Target, the ATP synthase epsilon chain from Planctomycetota: MVGLLRGKFQVVLLTPKAKLLEARVGSVVLPAHDGQMGILRNHCPTLAELGFGVMQVREIADRSDAFYIIEGGFVRISENHVTVLAYAVTTFEGKTAKEADLMVSHAQSVVAGQEYIRSQQESISRKKAEYIIQMAELAAVQSPEMTDQ

Starting nanobody (VHH): QVQLVESGGGLVQAGGSLRLSCAASGFTFGLYITAWFRRAPGKEREFVAAITWTGGYTYYTDSVKGRFTISRDHAKNTVSLQMNSLRPEDTAVYYCARRPWRVRGLRDADFYYWGQGTRVTVSA

A model of the two together, with the target as the first chain:
Amino acid sequence: MVGLLRGKFQVVLLTPKAKLLEARVGSVVLPAHDGQMGILRNHCPTLAELGFGVMQVREIADRSDAFYIIEGGFVRISENHVTVLAYAVTTFEGKTAKEADLMVSHAQSVVAGQEYIRSQQESISRKKAEYIIQMAELAAVQSPEMTDQ
Amino acid sequence: QVQLVESGGGLVQAGGSLRLSCAASGFTFGLYITAWFRRAPGKEREFVAAITWTGGYTYYTDSVKGRFTISRDHAKNTVSLQMNSLRPEDTAVYYCARRPWRVRGLRDADFYYWGQGTRVTVSA
Repeated sequence: MVGLLRGKFQVVLLTPKAKLLEARVGSVVLPAHDGQMGILRNHCPTLAELGFGVMQVREIADRSDAFYIIEGGFVRISENHVTVLAYAVTTFEGKTAKEADLMVSHAQSVVAGQEYIRSQQESISRKKAEYIIQMAELAAVQSPEMTDQ
Repeated sequence: QVQLVESGGGLVQAGGSLRLSCAASGFTFGLYITAWFRRAPGKEREFVAAITWTGGYTYYTDSVKGRFTISRDHAKNTVSLQMNSLRPEDTAVYYCARRPWRVRGLRDADFYYWGQGTRVTVSA
């Protein structure tokens, strides 16, 4: 029954203000300080600093993959529990379609050097805007291969 | 006033090649999957190939894998379909289409914007 595929583990994503994710998952990719860190079940005990980048959460029970821009923090891995403590997080999760479209539109204007002032008082860096566009692409291409038609 | 305009269709002998182009204009800010579909005589329109806005991901229907290549040219805001080793069954009107990034799927009904099509005829 359980265990016909690669095993799952618990992941929790926290910011100072909220718990953004708590789920059993098949894999996580994190933006470690010096590159991407891949996590599967039975990862060794680890405490590591996170940089700036996209956290990818795949094979989540009962839902689609999820993606989060992490802006610094730490990860603790122990006994198949992964706790991500992020200083700040940007995500499409929990956003309406209109909100997600506005995030993308703003990011595109920043990358193009155009609508920087017009849309919102809070500017975002070009680096963050590029990650928002990358995150949208990851979300857009997650269709299952087994249902390609 | 959004617009997709296909070009590059024509008559070619089996085994030959053609390159189709799709020029997009008038789209607001947003991220779009761009795709080629085709409609053969007497058949329903079917998916051929798709590409993401960065060009980092591509998809092909099984019957064209290895023969067709979809690509994009950021400078000209165009998407191209290079069709090699053409067969008579590739004869169809080829359409360029776009859907927003959040829509899922590669079916005809998932695409919101369409060009008028360009005819490709492959003779034996």

The site was a mostly helical surface of the target. The nanobody's CDR1 lay near target Val104 and Gln108, CDR2 gathered around target Glu137, and Trp101 of CDR3 rested on a hydrophobic patch formed by target Phe92, Ala100, Val104 and Ala136. Numbering runs sequentially along each chain and follows no antibody scheme. Nothing was measured: all structures and outcomes here are computational predictions.

### Mutant 1: W53N/R102Y

W53N/R102Y ranked higher than the starting design and was carried forward. In CDR2, Trp53 had covered target Ala136, Glu137 and Ala140, whereas Asn53 made a backbone hydrogen bond to that glutamate. In CDR3, Arg102 had touched target Ala97 and Ala100, while Tyr102 lay against target Ala97 and Asp101. Either substitution could have supplied the gain.

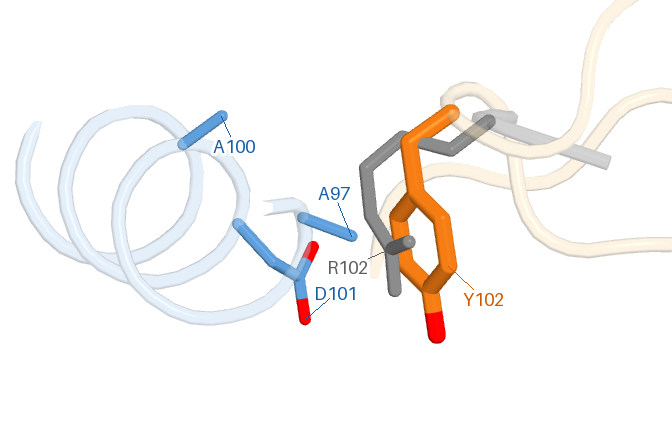
R102Y beside target Ala97, Ala100 and Asp101, with the old side chain gray, the new one orange and target residues blue. Each close-up shows one of several predicted models, with close polar atoms joined by dashes; the text goes by what most predictions agree on, which may be fewer bonds.

### Mutant 2: L106A

L106A reduced predicted binding. Leu106 in CDR3 had only grazed target Pro144, and alanine settled against it more fully, so the contacts do not explain the loss.

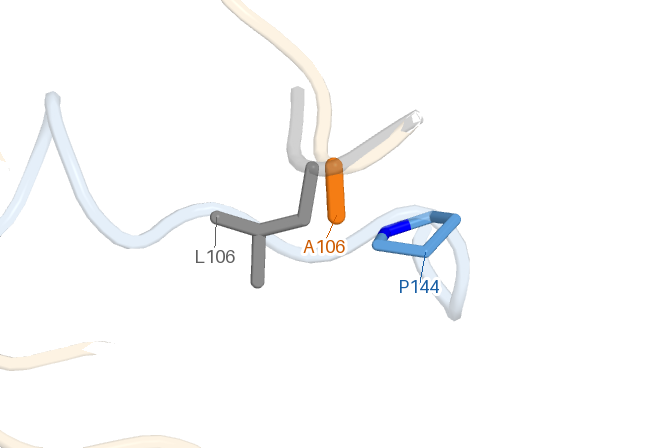
L106A next to target Pro144.

### Mutant 3: L31S/R104Y

L31S/R104Y was predicted to be very harmful. Leu31 in CDR1 had sat among target Val104, Gln108, Ile133 and Glu137, and Arg104 in CDR3 had hydrogen-bonded to target Ser64. The mutant could not be placed reliably. A small polar serine probably filled the leucine's space poorly, although losing the arginine may also have mattered.

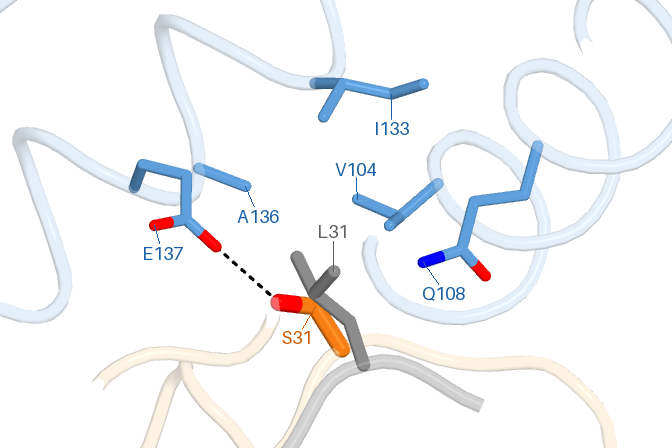
L31S among target Val104, Gln108, Ile133, Ala136 and Glu137.

### Mutant 4: N53G/W101Y

N53G/W101Y ranked far lower than the best design so far. Binder Gly53 kept the backbone bond to target Glu137. Binder Tyr101 still touched target Val104 and Ala136, but lacked the tryptophan's contacts with Phe92 and Ala100 and its hydrogen bond to Asp101. Binder Leu31 and Tyr102 also lost some packing. The smaller ring plausibly could not span the patch, and glycine may have loosened CDR2.

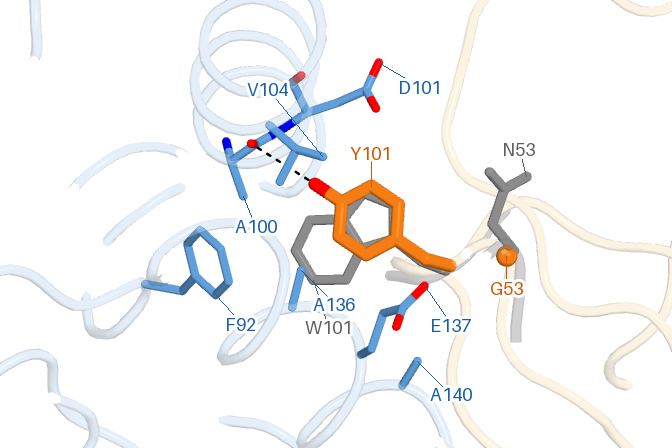
W101Y and N53G with target residues including Phe92, Asp101, Val104 and Glu137.

### Mutant 5: Y57L/R104W

With Y57L/R104W, predicted binding was sharply reduced, and no dependable complex emerged. The pair removed the Tyr57 ring of CDR2 from target Glu137 and Leu138, and replaced the arginine that bonded to target Ser64 with a bulky aromatic. Binder Arg104 had also been replaced in mutant 3, but neither case isolated its role.

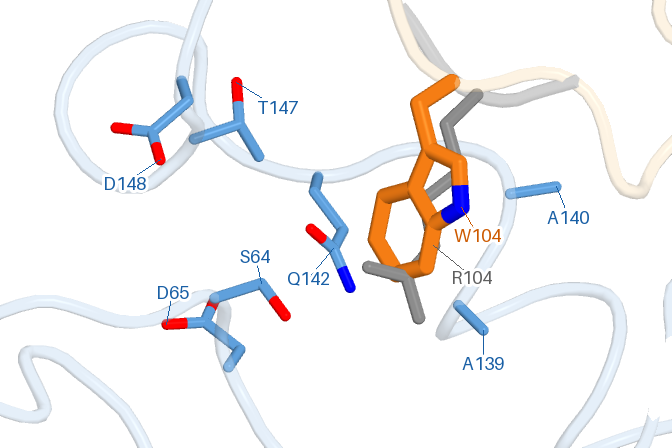
R104W near target Ser64, Asp65, Gln142 and Asp148.

### Mutant 6: G55F

G55F was predicted to be helpful and joined the best design so far. Gly55 in CDR2 had made no lasting contact, while phenylalanine lay against target Ile133 and Gln134 and bonded to target Glu137 through its backbone. Other contacts rearranged: binder Thr54 and Tyr59 reached target Ile133 and Ser143, respectively, and binder Asn53 lost its backbone bond. Covering the hydrophobic isoleucine with a ring probably helped outweigh the losses.

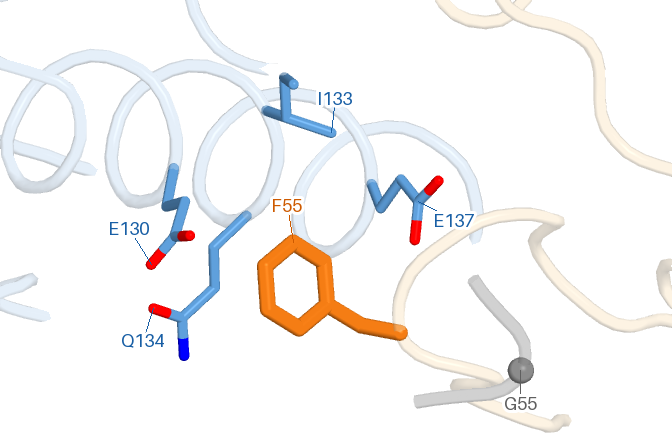
G55F near target Glu130, Ile133, Gln134 and Glu137, with the old binder laid onto the new pose.

### Mutant 7: Y59T/R99K

Y59T/R99K left predicted binding about unchanged and was not kept. Tyr59 in CDR2 had rested on target Ser143, and Arg99 in CDR3 had hydrogen-bonded to the backbone of target Ala140. Their replacements merely brushed target Val141 and Ala140, suggesting that neither original contact was essential.

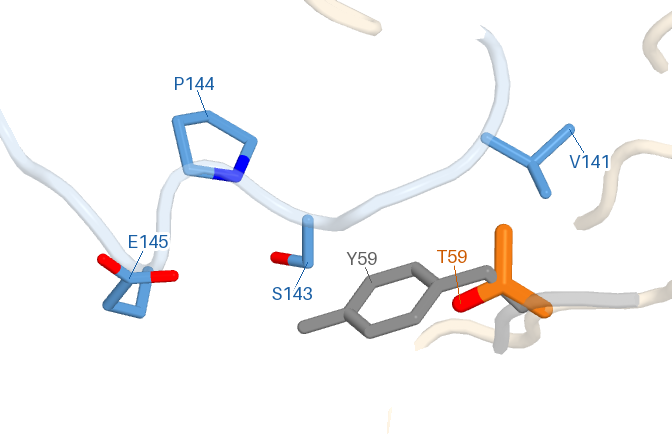
Y59T beside target Val141, Ser143, Pro144 and Glu145.

### Mutant 8: N53W/L106A

N53W/L106A improved predicted binding and became the best design so far. Binder Asn53 had been left just touching target Glu137, and the restored tryptophan made a backbone hydrogen bond to it. Binder Ala106 met target Pro144, where leucine had skimmed target Val141 and Gln142. Because L106A alone had ranked lower earlier, either the tryptophan outweighed it or its effect depended on the surrounding sequence.

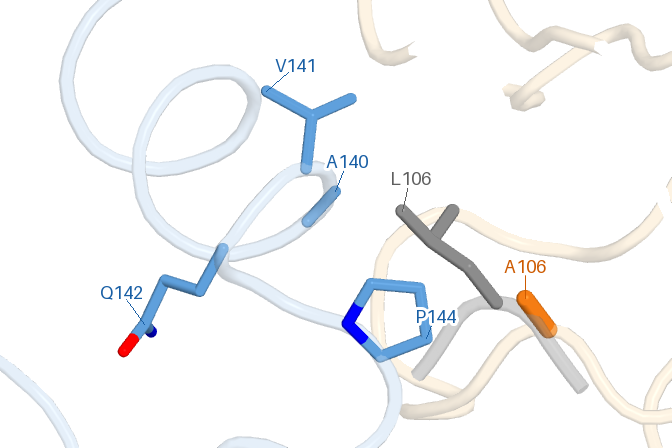
L106A with target Ala140, Val141, Gln142 and Pro144.

### Mutant 9: Y59S/Y102L

Y59S/Y102L was predicted to be harmless, though it offered no gain and was set aside. Serine at binder position 59 gave up the packing against target Ser143 and Pro144. Binder Leu102 touched target Ala97 and Asp101 just as tyrosine had. Neither position appeared to require an aromatic ring.

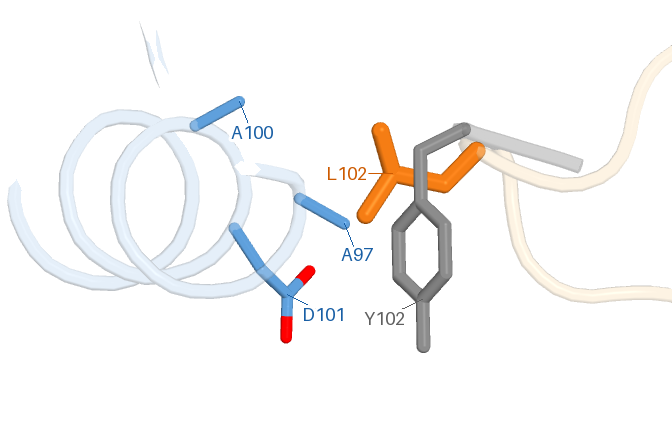
Y102L against target Ala97, Ala100 and Asp101.

### Mutant 10: F55G

The reversion F55G ranked far lower. Binder position 55 lost its packing against target Ile133 and Gln134 and its backbone bond to Glu137, while binder Leu31, Thr52 and Thr54 also shed contacts. New packing by binder Phe29 and Trp53 did not compensate. Together with mutant 6, this isolated the phenylalanine's predicted benefit in both directions.

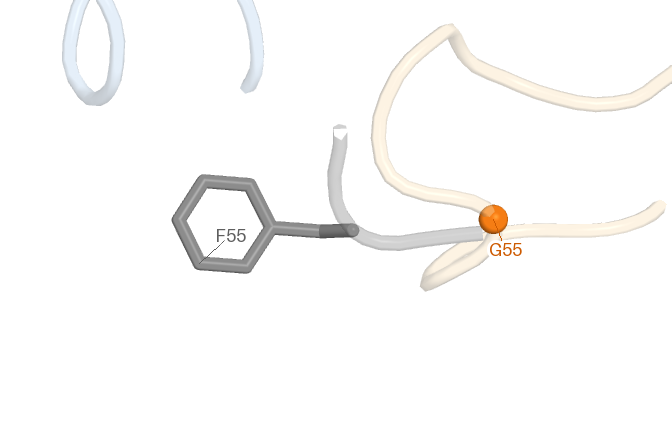
F55G, with the old binder laid onto the new pose.

### Mutant 11: T54Y/Y102K

T54Y/Y102K ranked about level with the best design so far, which stayed in place. Binder Tyr54 lost the threonine's side-chain hydrogen bond to target Glu137, kept the backbone one, and gained a bond to target Gln108. Binder Lys102 still lay along target Ala97 and Asp101. Some packing disappeared elsewhere, so gains and losses may have cancelled.

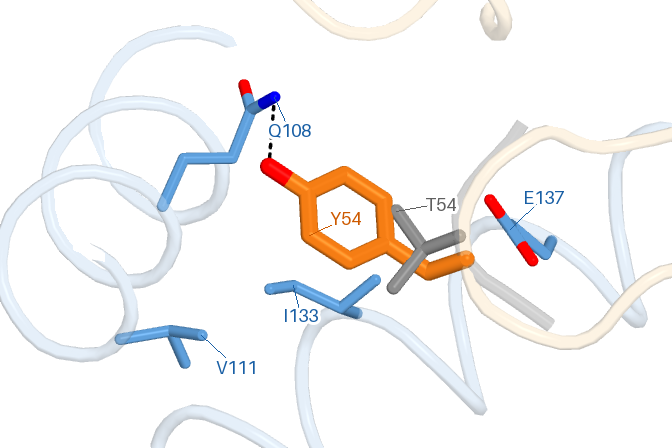
T54Y among target Gln108, Val111, Ile133 and Glu137.

### Mutant 12: T54S/F55L

T54S/F55L was predicted to be harmful. Both binder positions kept their hydrogen bonds to target Glu137, and the leucine still touched target Gln134, but neither smaller side chain reached target Ile133. This suggests that hydrophobic coverage mattered in addition to the hydrogen bonds.

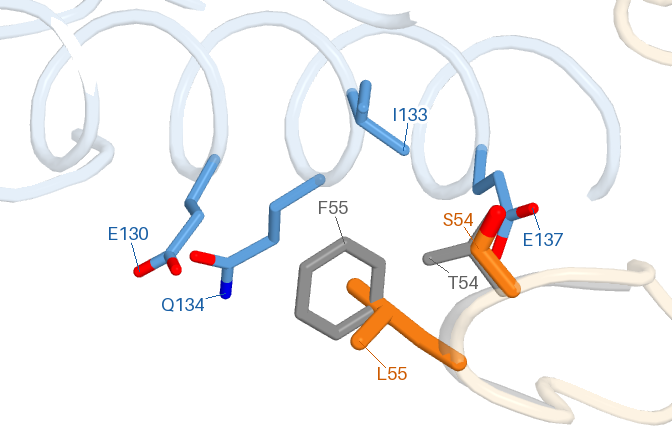
F55L and T54S beside target Glu130, Ile133, Gln134 and Glu137.

### Mutant 13: Y57S/Y102K

Y57S/Y102K greatly reduced predicted binding and left the nanobody's placement uncertain. Binder Tyr57 had hydrogen-bonded to target Gln134 and stretched across it, Glu137 and Leu138, a span serine is too short to cover. Since Y102K had been tolerated in mutant 11, Y57S was the likelier cause, though it was not tested alone.

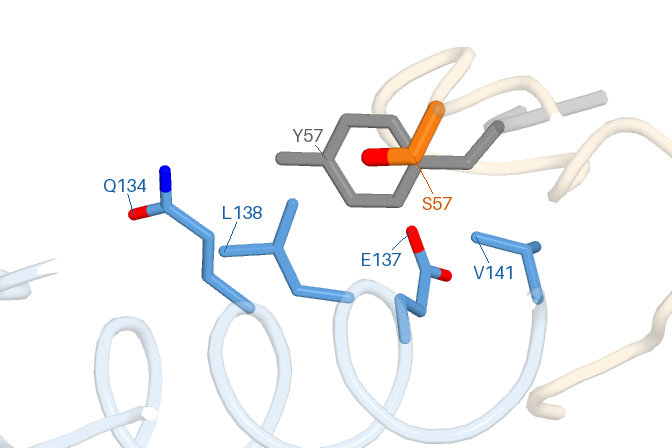
Y57S near target Gln134, Glu137, Leu138 and Val141.

### Mutant 14: T52G/F55R

T52G/F55R ranked much lower. Binder Thr52 had hydrogen-bonded to target Glu137 and leaned on target Val141, while glycine hardly reached either. Binder Thr54 also lost its side-chain bond to the glutamate. Binder Arg55 retained contact with target Ile133 and Gln134, and new contacts formed nearby. Stripping hydroxyl partners from the carboxylate was a plausible cause, as was placing a charged residue over the isoleucine.

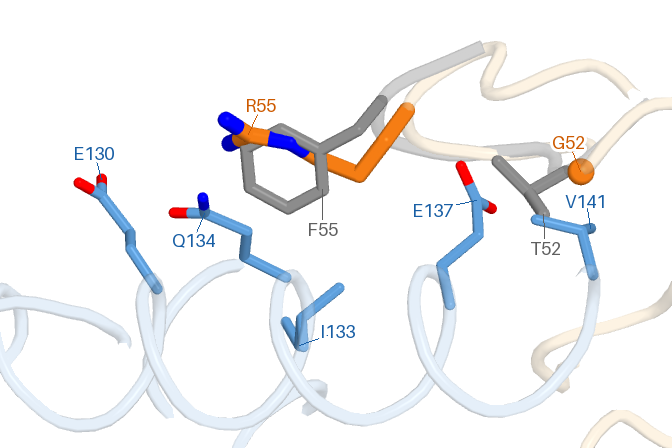
F55R and T52G with target Glu130, Ile133, Gln134, Glu137 and Val141.

### Mutant 15: T52S

After T52S, predicted binding was essentially unchanged, and threonine was retained. Binder Ser52 preserved the hydrogen bond to target Glu137 but lost contact with target Val141. The hydroxyl therefore seemed sufficient here without the methyl group.

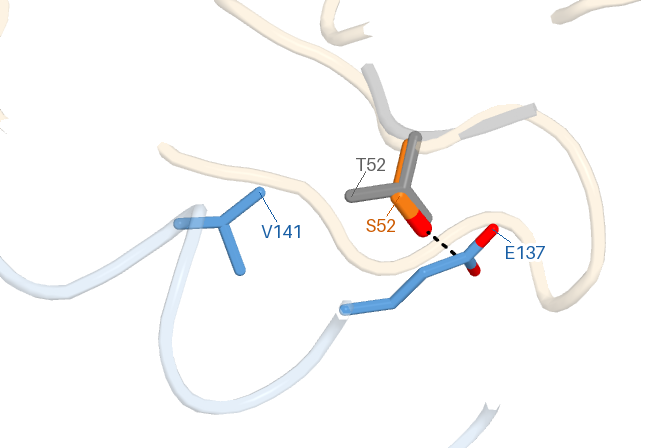
T52S beside target Glu137 and Val141.

### Mutant 16: G56N/R99E

G56N/R99E was predicted to be strongly harmful. Position 56 in CDR2 remained at the fringe of target Glu137, while binder Glu99 lost the arginine's bond to the backbone of target Ala140, and the nanobody shifted. Lysine had lost that bond without evident cost in mutant 7, so the missing bond alone was an unlikely explanation. Charge reversal near an acidic surface, or losing a glycine that shaped the loop, could have been responsible.

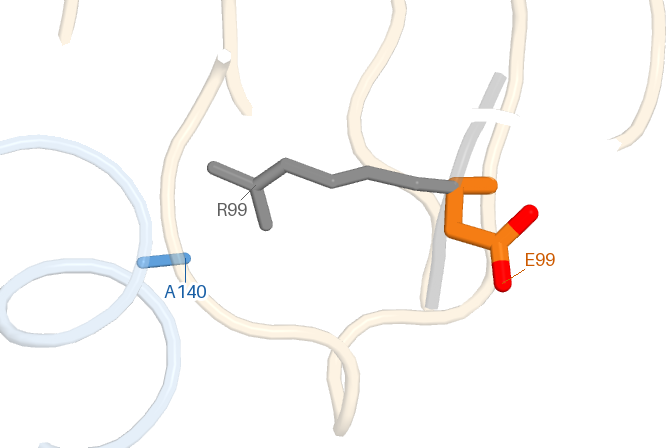
R99E near target Ala140.

### What the predictions favor

The best design overall was mutant 8: QVQLVESGGGLVQAGGSLRLSCAASGFTFGLYITAWFRRAPGKEREFVAAITWTFGYTYYTDSVKGRFTISRDHAKNTVSLQMNSLRPEDTAVYYCARRPWYVRGARDADFYYWGQGTRVTVSA

It carried G55F/R102Y/L106A, with position 53 back to tryptophan. It ranked far higher than the start, and its interface was predicted with confidence.

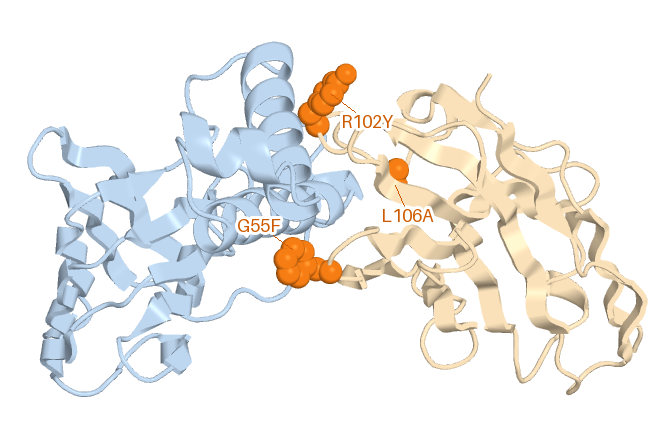
The final complex, with the target pale blue, the binder pale orange and side chains that differ from the start as orange spheres.

The predictions favor a CDR2 that surrounds target Glu137 with hydrogen bonds and covers the helix beside it. On the binder, that means a small hydroxyl side chain at 52, phenylalanine at 55 over target Ile133, and probably tyrosine at 57. Binder Phe55 has the most direct support. Paired substitutions also argue for keeping binder Leu31 and Trp101 on the hydrophobic surface around target Val104.

Binder positions 59 and 102 accepted varied side chains, whereas Ala106 ranked higher only alongside Trp53 and Phe55. The changes to avoid are shrinking the binder's side chains at 31, 55, 57 and 101 and, less certainly, removing the hydroxyl at 52, replacing Gly56 or Arg104, or putting a negative charge at 99.